# Shaping a nanobody against archaeal NusA

Our target is the probable transcription termination protein NusA, from Archaea.

Target sequence: MARVRLSMEDMALIASFDRITGASAVDVVRDDDGERIIFVVRAKQLGKAIGRGGANVKAAADAFGRTIDVVEMAETAEEFVKSALAPARVEDVKIIVHRDGNRVASVTVKTEDRGIAIGRDGRNVARARMLARRHFDLSNVVIA

Starting nanobody, numbered sequentially along the chain: EVQLVESGGGLVQAGGSLRLSCVASGIDFSTAALAWYRQPPGNERDWVATIIKDRLLYADSVKGRFTVSRDNAKNTLYLQMNSLEPEDTATYYCWDIRNIIWGQGTLVTVSS

Modelled complex:
Amino acid sequence: MARVRLSMEDMALIASFDRITGASAVDVVRDDDGERIIFVVRAKQLGKAIGRGGANVKAAADAFGRTIDVVEMAETAEEFVKSALAPARVEDVKIIVHRDGNRVASVTVKTEDRGIAIGRDGRNVARARMLARRHFDLSNVVIA
Amino acid sequence: EVQLVESGGGLVQAGGSLRLSCVASGIDFSTAALAWYRQPPGNERDWVATIIKDRLLYADSVKGRFTVSRDNAKNTLYLQMNSLEPEDTATYYCWDIRNIIWGQGTLVTVSS
């Protein structure tokens, strides 16, 4: 998280999210087509970001006019990858370090959740890969 | 094609009042989510106030002194600033949350 650079627009988005939900985001990423905004919130603040019955994240979606994804920051790459693949139920994450220095997360999910982990057109695993590279310098996230 | 143009900044004595305007074009103003930010000299932009649908939100530092309002017929967002302090000196920006676009800013200088 220490190496993430935030633009003025990013900081304004984070501040607005904080005001709406009460949760502190440490990062924000906009999807390529502009239809989705991804907030990475501080550890232990996912529940606050979502709110009772989803009220907070719905209020944020209404305010931004966009679909809002929320991912919880974690202290370790393993826990972060697990968070980034939600709602898929992750059973295990192994960080494999190759000789060239590349670090890859190998993820085991519940069999029935493999489709959820990958997502429509691979969007969920692609999001996890991007965030894992951005925050933990992982070269890849592979669903085993 | 979305444009935000701020105006109304200037020099004012401490304790004085000033009203800033932000004229918007290219957006549906009646449903817009809009905010005021300010950038003190040599500092980062700080949030001041937001209007989203039915909600008005204010930074603690301006509560009771600043009021946001809008005139949908004129596509104009207002920031009424009362009881100004030297610490309120900044360039004030209007921001459209949904389109992620800033105005050019208007400078407010509050002299002691």
């Amino acid at each position: 998280m220490a190496r993430v650079r935030l633009s003025m627009e990013d900081m304004a988005l984070i501040a607005s999210f904080d005001r709406i939900t009460g949760a502190s985001a440490v990062d924000v990423v906009r999807d390529d087509d502009g239809e989705r905004i991804i907030f990475v919130v501080r550890a232990k603040q996912l529940g606050k970001a979502i709110g009772r019955g989803g009220a907070n994240v719905k209020a944020a979606a209404d305010a931004f006019g966009r679909t809002i994804d929320v991912v919880e920051m974690a202290e370790t790459a393993e826990e972060f990858v697990k968070s980034a693949l939600a709602p898929a139920r992750v059973e295990d994450v192994k960080i494999i370090v190759h000789r060239d220095g590349n670090r890859v997360a190998s993820v085991t999910v519940k069999t029935e959740d493999r489709g959820i982990a990958i997502g429509r057109d691979g969007r969920n695993v692609a999001r996890a890969r991007m965030l894992a590279r951005r925050h933990f310098d992982l070269s890849n996230v592979v669903i085993a | 094609e979305v444009q935000l143009v701020e105006s109304g900044g200037g020099l004012v004595q401490a304790g004085g009042s000033l009203r800033l305007s932000c004229v918007a074009s290219g957006i549906d103003f009646s449903t817009a989510a809009l905010a005021w930010y300010r950038q003190p000299p040599g500092n980062e932009r700080d949030w001041v106030a937001t209007i989203i649908k039915d909600r008005l939100l204010y930074a603690d530092s301006v509560k009771g002194r600043f009021t946001v309002s809008r005139d949908n017929a004129k596509n104009t967002l207002y920031l009424q600033m009362n009881s100004l302090e030297p610490e309120d000196t900044a360039t004030y920006y209007c921001w459209d949350i949904r389109n992620i676009i800033w105005g050019q800013g208007t400078l407010v200088t509050v002299s002691s």

All the structures and binding outcomes here are computed predictions, not measurements.

## Design 1

We begin with four substitutions in the binder: arginine 55 to glutamine and leucine 57 to isoleucine in CDR2, and isoleucine 97 to phenylalanine and arginine 98 to tyrosine in CDR3. The design ranks lower than the starting nanobody, which remains our template, the best design so far.

In the template, Arg98 hydrogen-bonds to the backbone of target Asp62 and Ala63, Ile97 rests on target Phe64, and Leu57 meets target Arg19. The variant has no reliable placement, so we cannot tell which substitution is responsible.

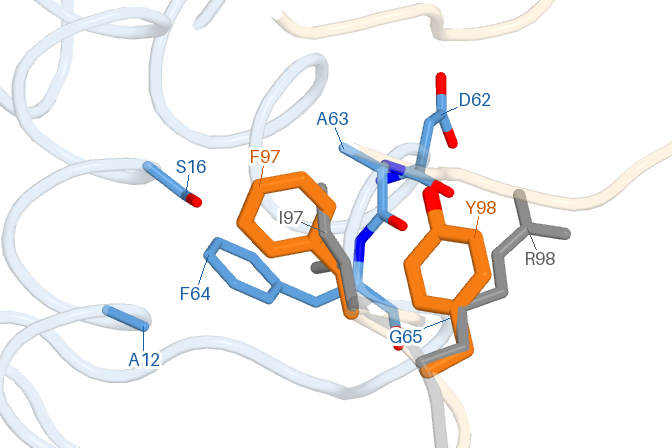
Arginine 98 to tyrosine and isoleucine 97 to phenylalanine, overlaid on the template's pose near target Asp62, Ala63 and Phe64, with old side chains gray, new ones orange and target residues blue. In every panel, a dashed line is a polar contact in that particular model; the text follows the consensus of the predictions, so the two can differ.

## Design 2

Now take arginine 98 to glutamine alone. Predicted binding is weaker, and we keep the template. Glutamine can hydrogen-bond, but it is shorter and uncharged, so it may fail to hold the target backbone at Asp62 and Ala63. That is an inference, since the new complex is uncertain.

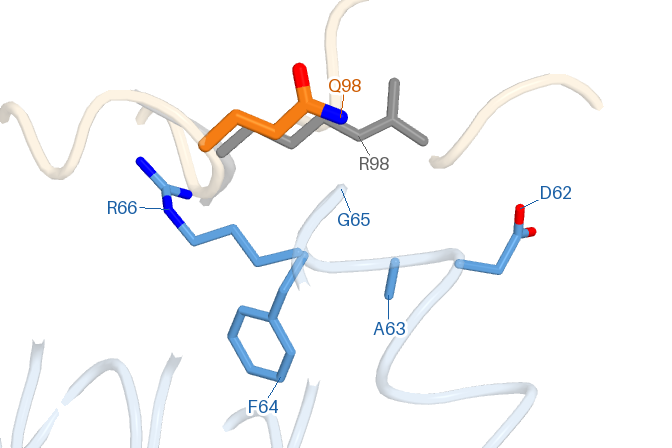
Arginine 98 to glutamine, beside target Asp62 through Arg66.

## Design 3

Next come isoleucine 52 to methionine and lysine 53 to histidine in CDR2, with tryptophan 95 to methionine in CDR3. Together they are expected to hurt. The template's Ile52 touches target Ile20 and Ala63, while its Trp95 covers target Ala12 and Leu13. Flexible methionines may fit these helical surfaces less snugly, though we have no dependable structure to check.

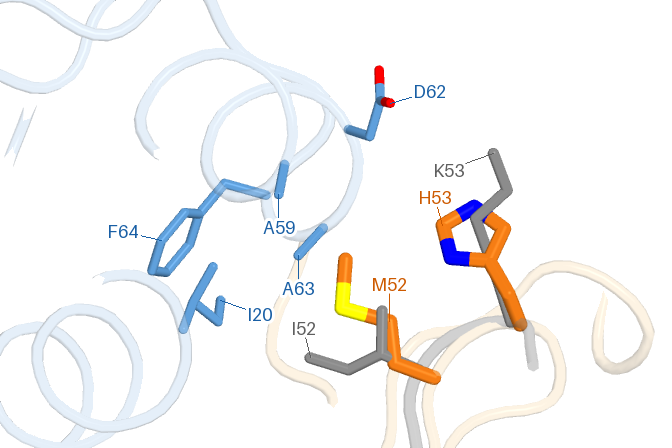
Isoleucine 52 to methionine and lysine 53 to histidine, overlaid on the template's pose near target Ile20, Asp62 and Ala63.

## Design 4

Here we have leucine 57 to tryptophan, tryptophan 95 to threonine, isoleucine 97 to histidine and arginine 98 to glutamine. The combination is inferior by the score. It replaces much of the CDR3 surface that meets target Ala12, Leu13 and Phe64, and includes a substitution already unfavorable alone. How it would dock is unclear.

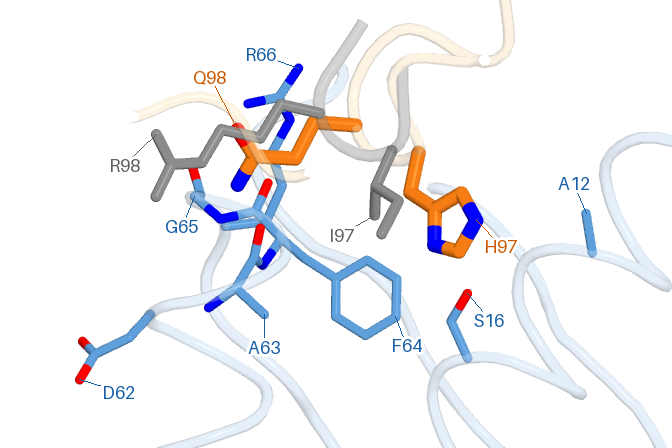
Arginine 98 to glutamine and isoleucine 97 to histidine, overlaid on the template's pose near target Ser16, Asp62 and Phe64.

## Design 5

Consider isoleucine 52 to tryptophan, lysine 53 to arginine, isoleucine 97 to leucine and isoleucine 100 to valine. This design ranks higher and becomes the template.

Notice what happens around target Asp62. The binder's Trp52 hydrogen-bonds to it while lying against target Ala59 and Ala63, and Arg53 forms a salt bridge where lysine only grazed it. Leu97 adds target Ser16 to the Phe64 contact, and Val100 keeps isoleucine's partners. Engaging Asp62 plausibly explains the gain, but no substitution is isolated.

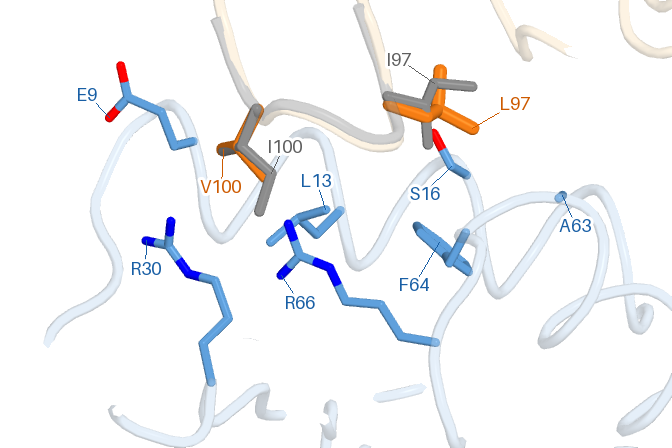
Isoleucine 100 to valine and isoleucine 97 to leucine, with target Glu9, Leu13, Ser16, Arg30 and Phe64.

## Design 6

What about valine 100 to leucine alone? It is expected to help, and we carry it forward. Valine touches target Glu9, Leu13 and Arg30; the longer leucine meets Arg30 and Arg66. Elsewhere, framework Tyr37 gains a hydrogen bond to target Ser16, while binder Trp95 and Trp102 let go of target Glu9 and Met8, respectively. The benefit may therefore come from a shift in how the nanobody sits.

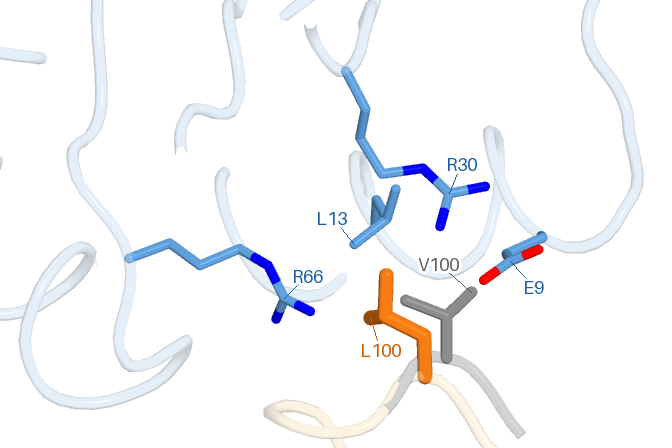
Valine 100 to leucine, among target Glu9, Leu13, Arg30 and Arg66.

## Design 7

The substitutions are threonine 31 to lysine, leucine 97 to glutamine and leucine 100 to valine. Predicted binding is far stronger, making this our template.

The binder's Gln97 still leans on target Phe64, but its amide also hydrogen-bonds to target Ser16 and the Ala63 backbone, which leucine's side chain cannot do. Val100 recovers target Glu9 and Leu13, and binder Tyr37 gives up its hydrogen bonds to the target. Position 31, in CDR1, makes no lasting contact before or after. Glutamine is the likeliest contributor, although the three arrive together.

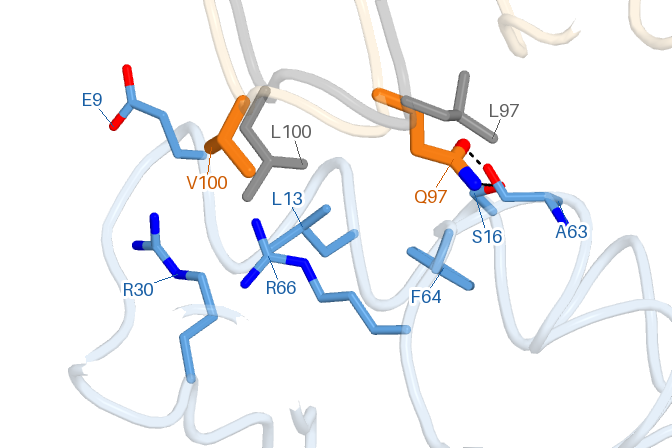
Leucine 97 to glutamine and leucine 100 to valine, with target Leu13, Ser16, Arg30, Ala63 and Phe64.

## Design 8

Now we combine alanine 32 to serine and alanine 33 to glycine in CDR1 with tryptophan 52 to phenylalanine and glutamine 97 to leucine. The ranking is about level, so the template stays.

The side-chain hydrogen bonds from binder positions 52 and 97 disappear. However, Gly33 makes a backbone-to-backbone hydrogen bond with target Ala63, which Ser32 just brushes. A closer approach by CDR1 may offset the losses.

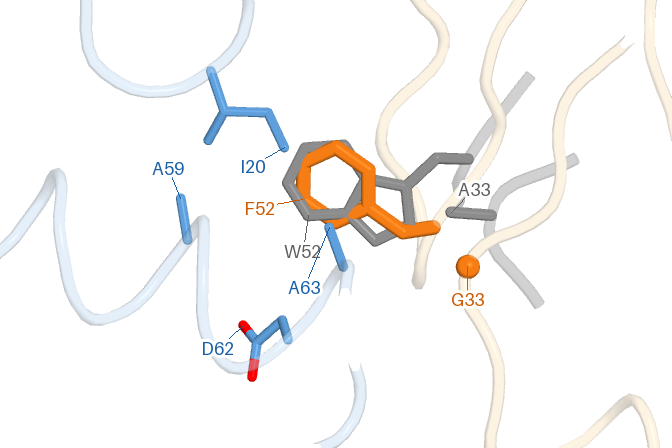
Tryptophan 52 to phenylalanine and alanine 33 to glycine, near target Ile20, Ala59, Asp62 and Ala63.

## Design 9

With threonine 50 to glycine, tryptophan 95 to phenylalanine and valine 100 to isoleucine, the design ranks far lower. The template's Trp95 spans target Glu9, Ala12 and Leu13, and a smaller ring may cover them poorly. Thr50 hardly reaches target Arg19, but glycine could loosen CDR2. Without a trustworthy model of the complex, these remain guesses.

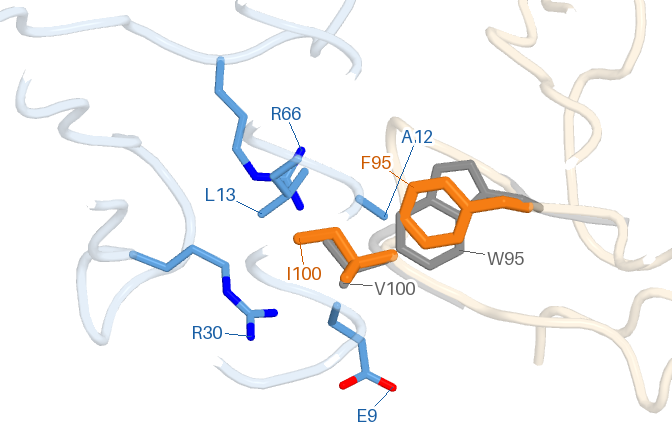
Valine 100 to isoleucine and tryptophan 95 to phenylalanine, near target Glu9, Ala12, Leu13 and Arg30.

## Design 10

Take tryptophan 52 to phenylalanine, glutamine 97 to leucine and valine 100 to isoleucine. By the score, this is far inferior to the template.

Ile100 keeps valine's partners, but the binder loses hydrogen bonds from position 52 to target Asp62, from position 97 to target Ser16 and Ala63, and from Trp102 to target Glu9. Design 8 shares the first two substitutions, so either its CDR1 changes compensate or isoleucine adds a cost here, perhaps both.

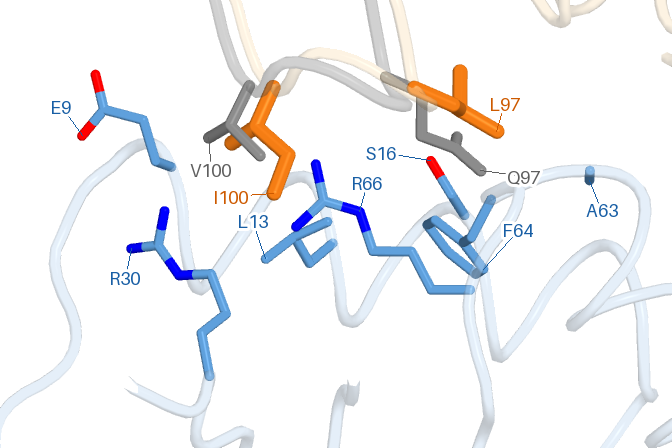
Glutamine 97 to leucine and valine 100 to isoleucine, with target Glu9, Leu13, Ser16 and Phe64.

## Design 11

Next are arginine 53 to glutamine, glutamine 97 to glutamate and arginine 98 to lysine. Predicted binding weakens.

Binder positions 53 and 98 lose their salt bridges to target Asp62, although Gln53 hydrogen-bonds to it. Lys98 retains only the bond from its own backbone to target Arg66. Glu97 holds target Ser16 but releases the Ala63 backbone, probably because a carboxylate has no hydrogen to donate.

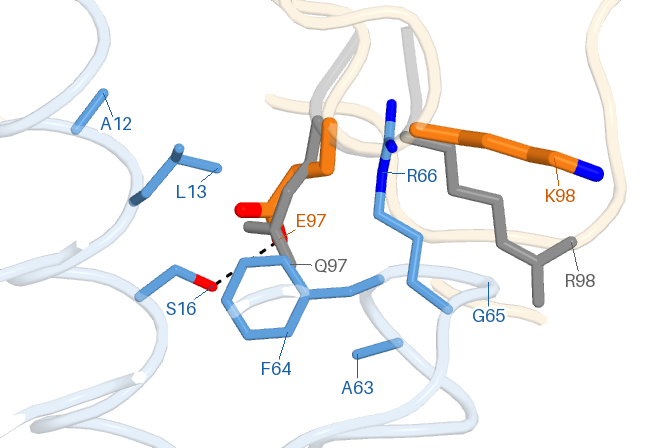
Glutamine 97 to glutamate and arginine 98 to lysine, near target Ser16, Ala63, Phe64 and Arg66.

## Design 12

Valine 100 to aspartate, on its own, is expected to hurt greatly. No convincing complex emerges, but think about the valine's neighbors: target Glu9, Leu13 and Arg30. Aspartate might pair with the arginine, yet burying a negative charge against leucine and beside glutamate probably costs more.

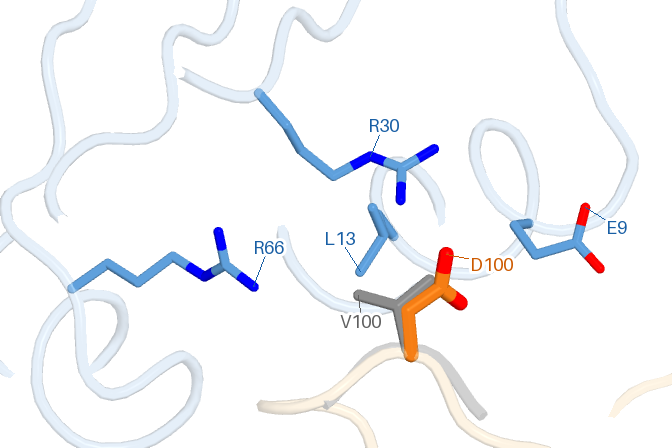
Valine 100 to aspartate, overlaid on the template's pose among target Glu9, Leu13, Arg30 and Arg66.

## Design 13

Here the only substitution is glutamine 97 to phenylalanine. It ranks far below the template. The ring touches target Ser16, Ile20, Ala63 and Phe64, but glutamine's hydrogen bonds are gone, as is the salt bridge from binder Arg98 to target Asp62. In this setting, broader packing apparently cannot replace the polar interactions.

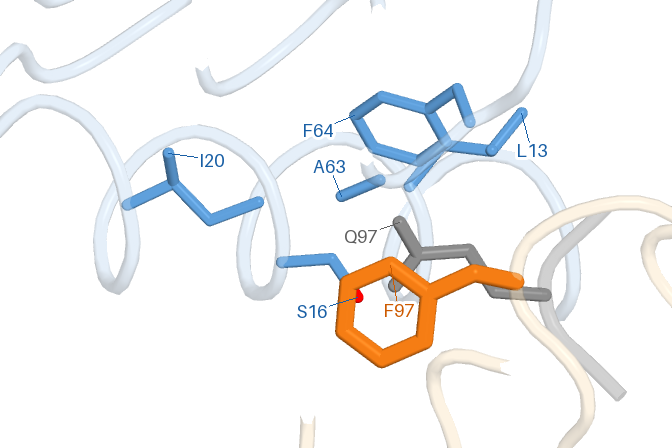
Glutamine 97 to phenylalanine, among target Ser16, Ile20, Ala63 and Phe64.

## Design 14

We move to tryptophan 52 to phenylalanine, arginine 53 to lysine and glutamine 97 to isoleucine. Predicted binding is much weaker. Lys53 preserves the salt bridge with target Asp62, so suspicion falls on Phe52 and Ile97, which touch the target without their predecessors' hydrogen bonds. New contacts from binder Arg55 to the target's Ile20 backbone, and from Leu57 to target Arg19, do not appear to make up the difference.

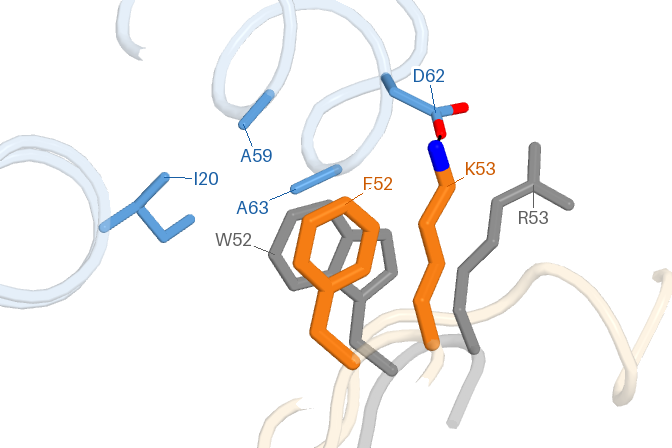
Tryptophan 52 to phenylalanine and arginine 53 to lysine, near target Ile20, Ala59, Asp62 and Ala63.

## Design 15

Now we see tryptophan 52 to phenylalanine by itself. The result is far inferior by the score. Phenylalanine still meets target Asp62 and Ala63, but it no longer reaches Ile20 or Ala59, and it lacks the ring NH that bonds to Asp62. So tryptophan matters in this template, though we cannot separate its size from its hydrogen bond.

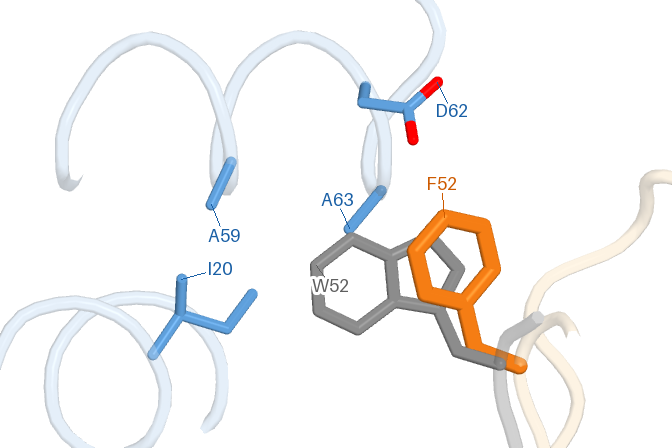
Tryptophan 52 to phenylalanine, against target Ile20, Ala59, Asp62 and Ala63.

## Design 16

This design brings alanine 33 to tyrosine, glutamine 97 to leucine and valine 100 to proline. It ranks lower. The binder's Tyr33 reaches target Ser16 and Ile20, but Trp52 loses its hydrogen bond to target Asp62, and Leu97 offers only packing. Pro100 scarcely meets target Glu9 and leaves Leu13 and Arg30. Those losses seem to outweigh what tyrosine adds.

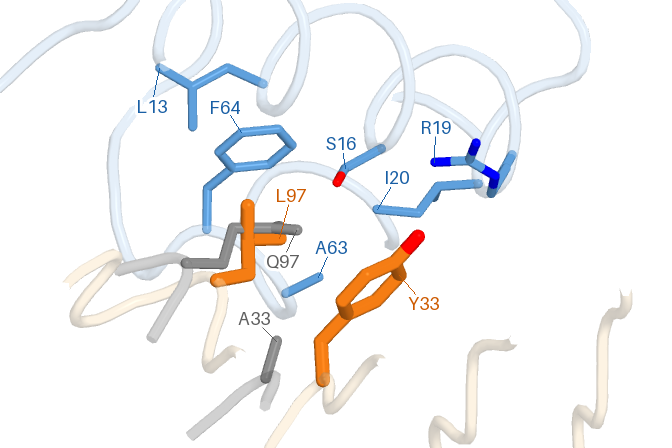
Glutamine 97 to leucine and alanine 33 to tyrosine, near target Ser16, Ile20, Ala63 and Phe64.

## Design 17

What about threonine 50 to arginine? Predicted binding is far weaker. The small CDR2 threonine lies just within reach of target Arg19, so a long, positive replacement could bring both crowding and repulsion. The variant's placement is too uncertain to confirm either.

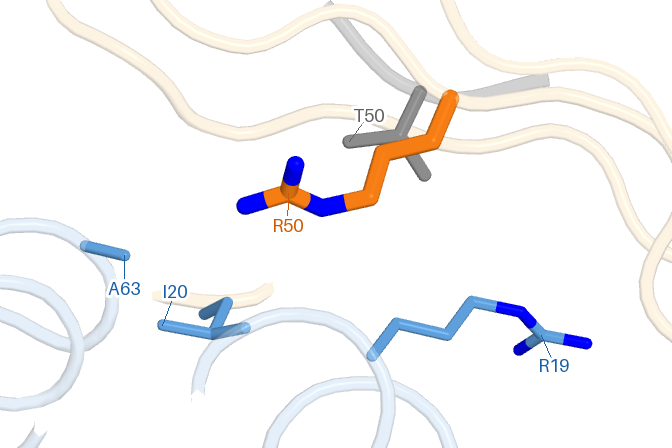
Threonine 50 to arginine, near target Arg19, Ile20 and Ala63.

## Design 18

Consider threonine 50 to aspartate, tryptophan 52 to histidine and glutamine 97 to phenylalanine. The design is roughly equal by the score, and the template stands.

Asp50 forms a salt bridge with target Arg19. Meanwhile, His52 and Phe97 pack without hydrogen bonds, and binder Arg98 loses its hold on target Asp62. Since Phe97 alone is very costly, something here compensates. The new charge pair is the natural candidate, though histidine could contribute.

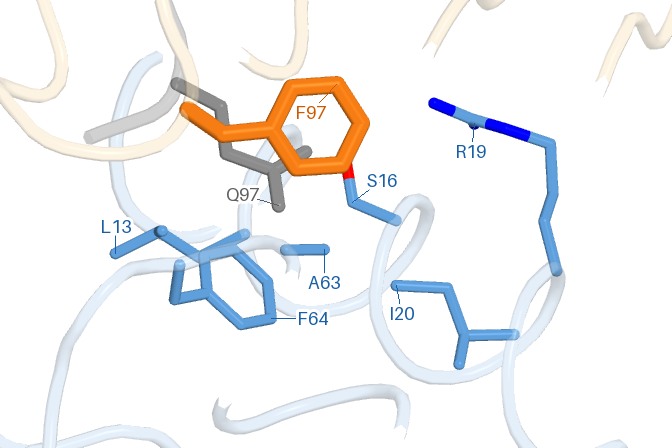
Glutamine 97 to phenylalanine, with target Ser16, Arg19, Ala63 and Phe64.

## What this target wants

The best overall is design 7, which ranks far higher than the start. It carries threonine 31 to lysine, isoleucine 52 to tryptophan, lysine 53 to arginine, isoleucine 97 to glutamine and isoleucine 100 to valine.

Final sequence: EVQLVESGGGLVQAGGSLRLSCVASGIDFSKAALAWYRQPPGNERDWVATIWRDRLLYADSVKGRFTVSRDNAKNTLYLQMNSLEPEDTATYYCWDQRNVIWGQGTLVTVSS

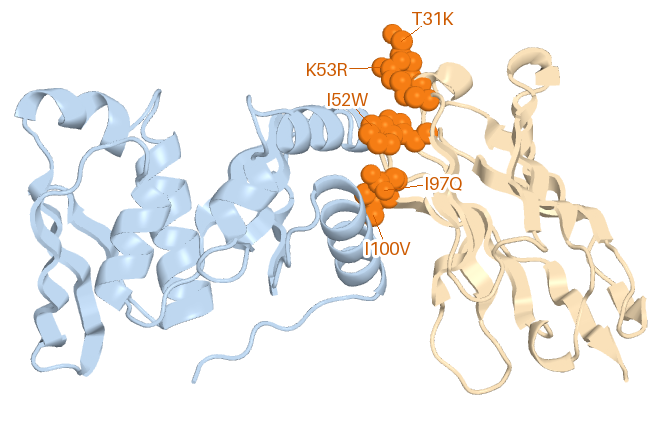
The whole final complex, with the target pale blue, the binder pale orange and side chains that differ from the start as orange spheres.

The predictions favor side chains that both pack against the target's helices and satisfy their polar groups. Around target Asp62, that means tryptophan at binder position 52, arginine at 98 and probably a positive charge at 53. At 97, they favor glutamine, linking target Ser16 to the Ala63 backbone while resting on Phe64.

Along the target helix from Met8 to Arg19, the best design keeps binder Trp95 and the framework residues Tyr37, Arg45, Trp47 and Trp102, although those framework positions are never varied. Position 100 suits an aliphatic side chain: valine appears in the best design, while leucine ranks higher in the only direct comparison. Aspartate at 50 and glycine at 33 are possible leads, each seen only alongside other substitutions.

The predictions argue against arginine at 50, aspartate at 100 and glutamine at 98, and every design that replaces Trp95 ranks lower. They also disfavor trading the hydrogen bonds of Trp52 or Gln97 for packing alone, unless another part of the binder makes up the loss.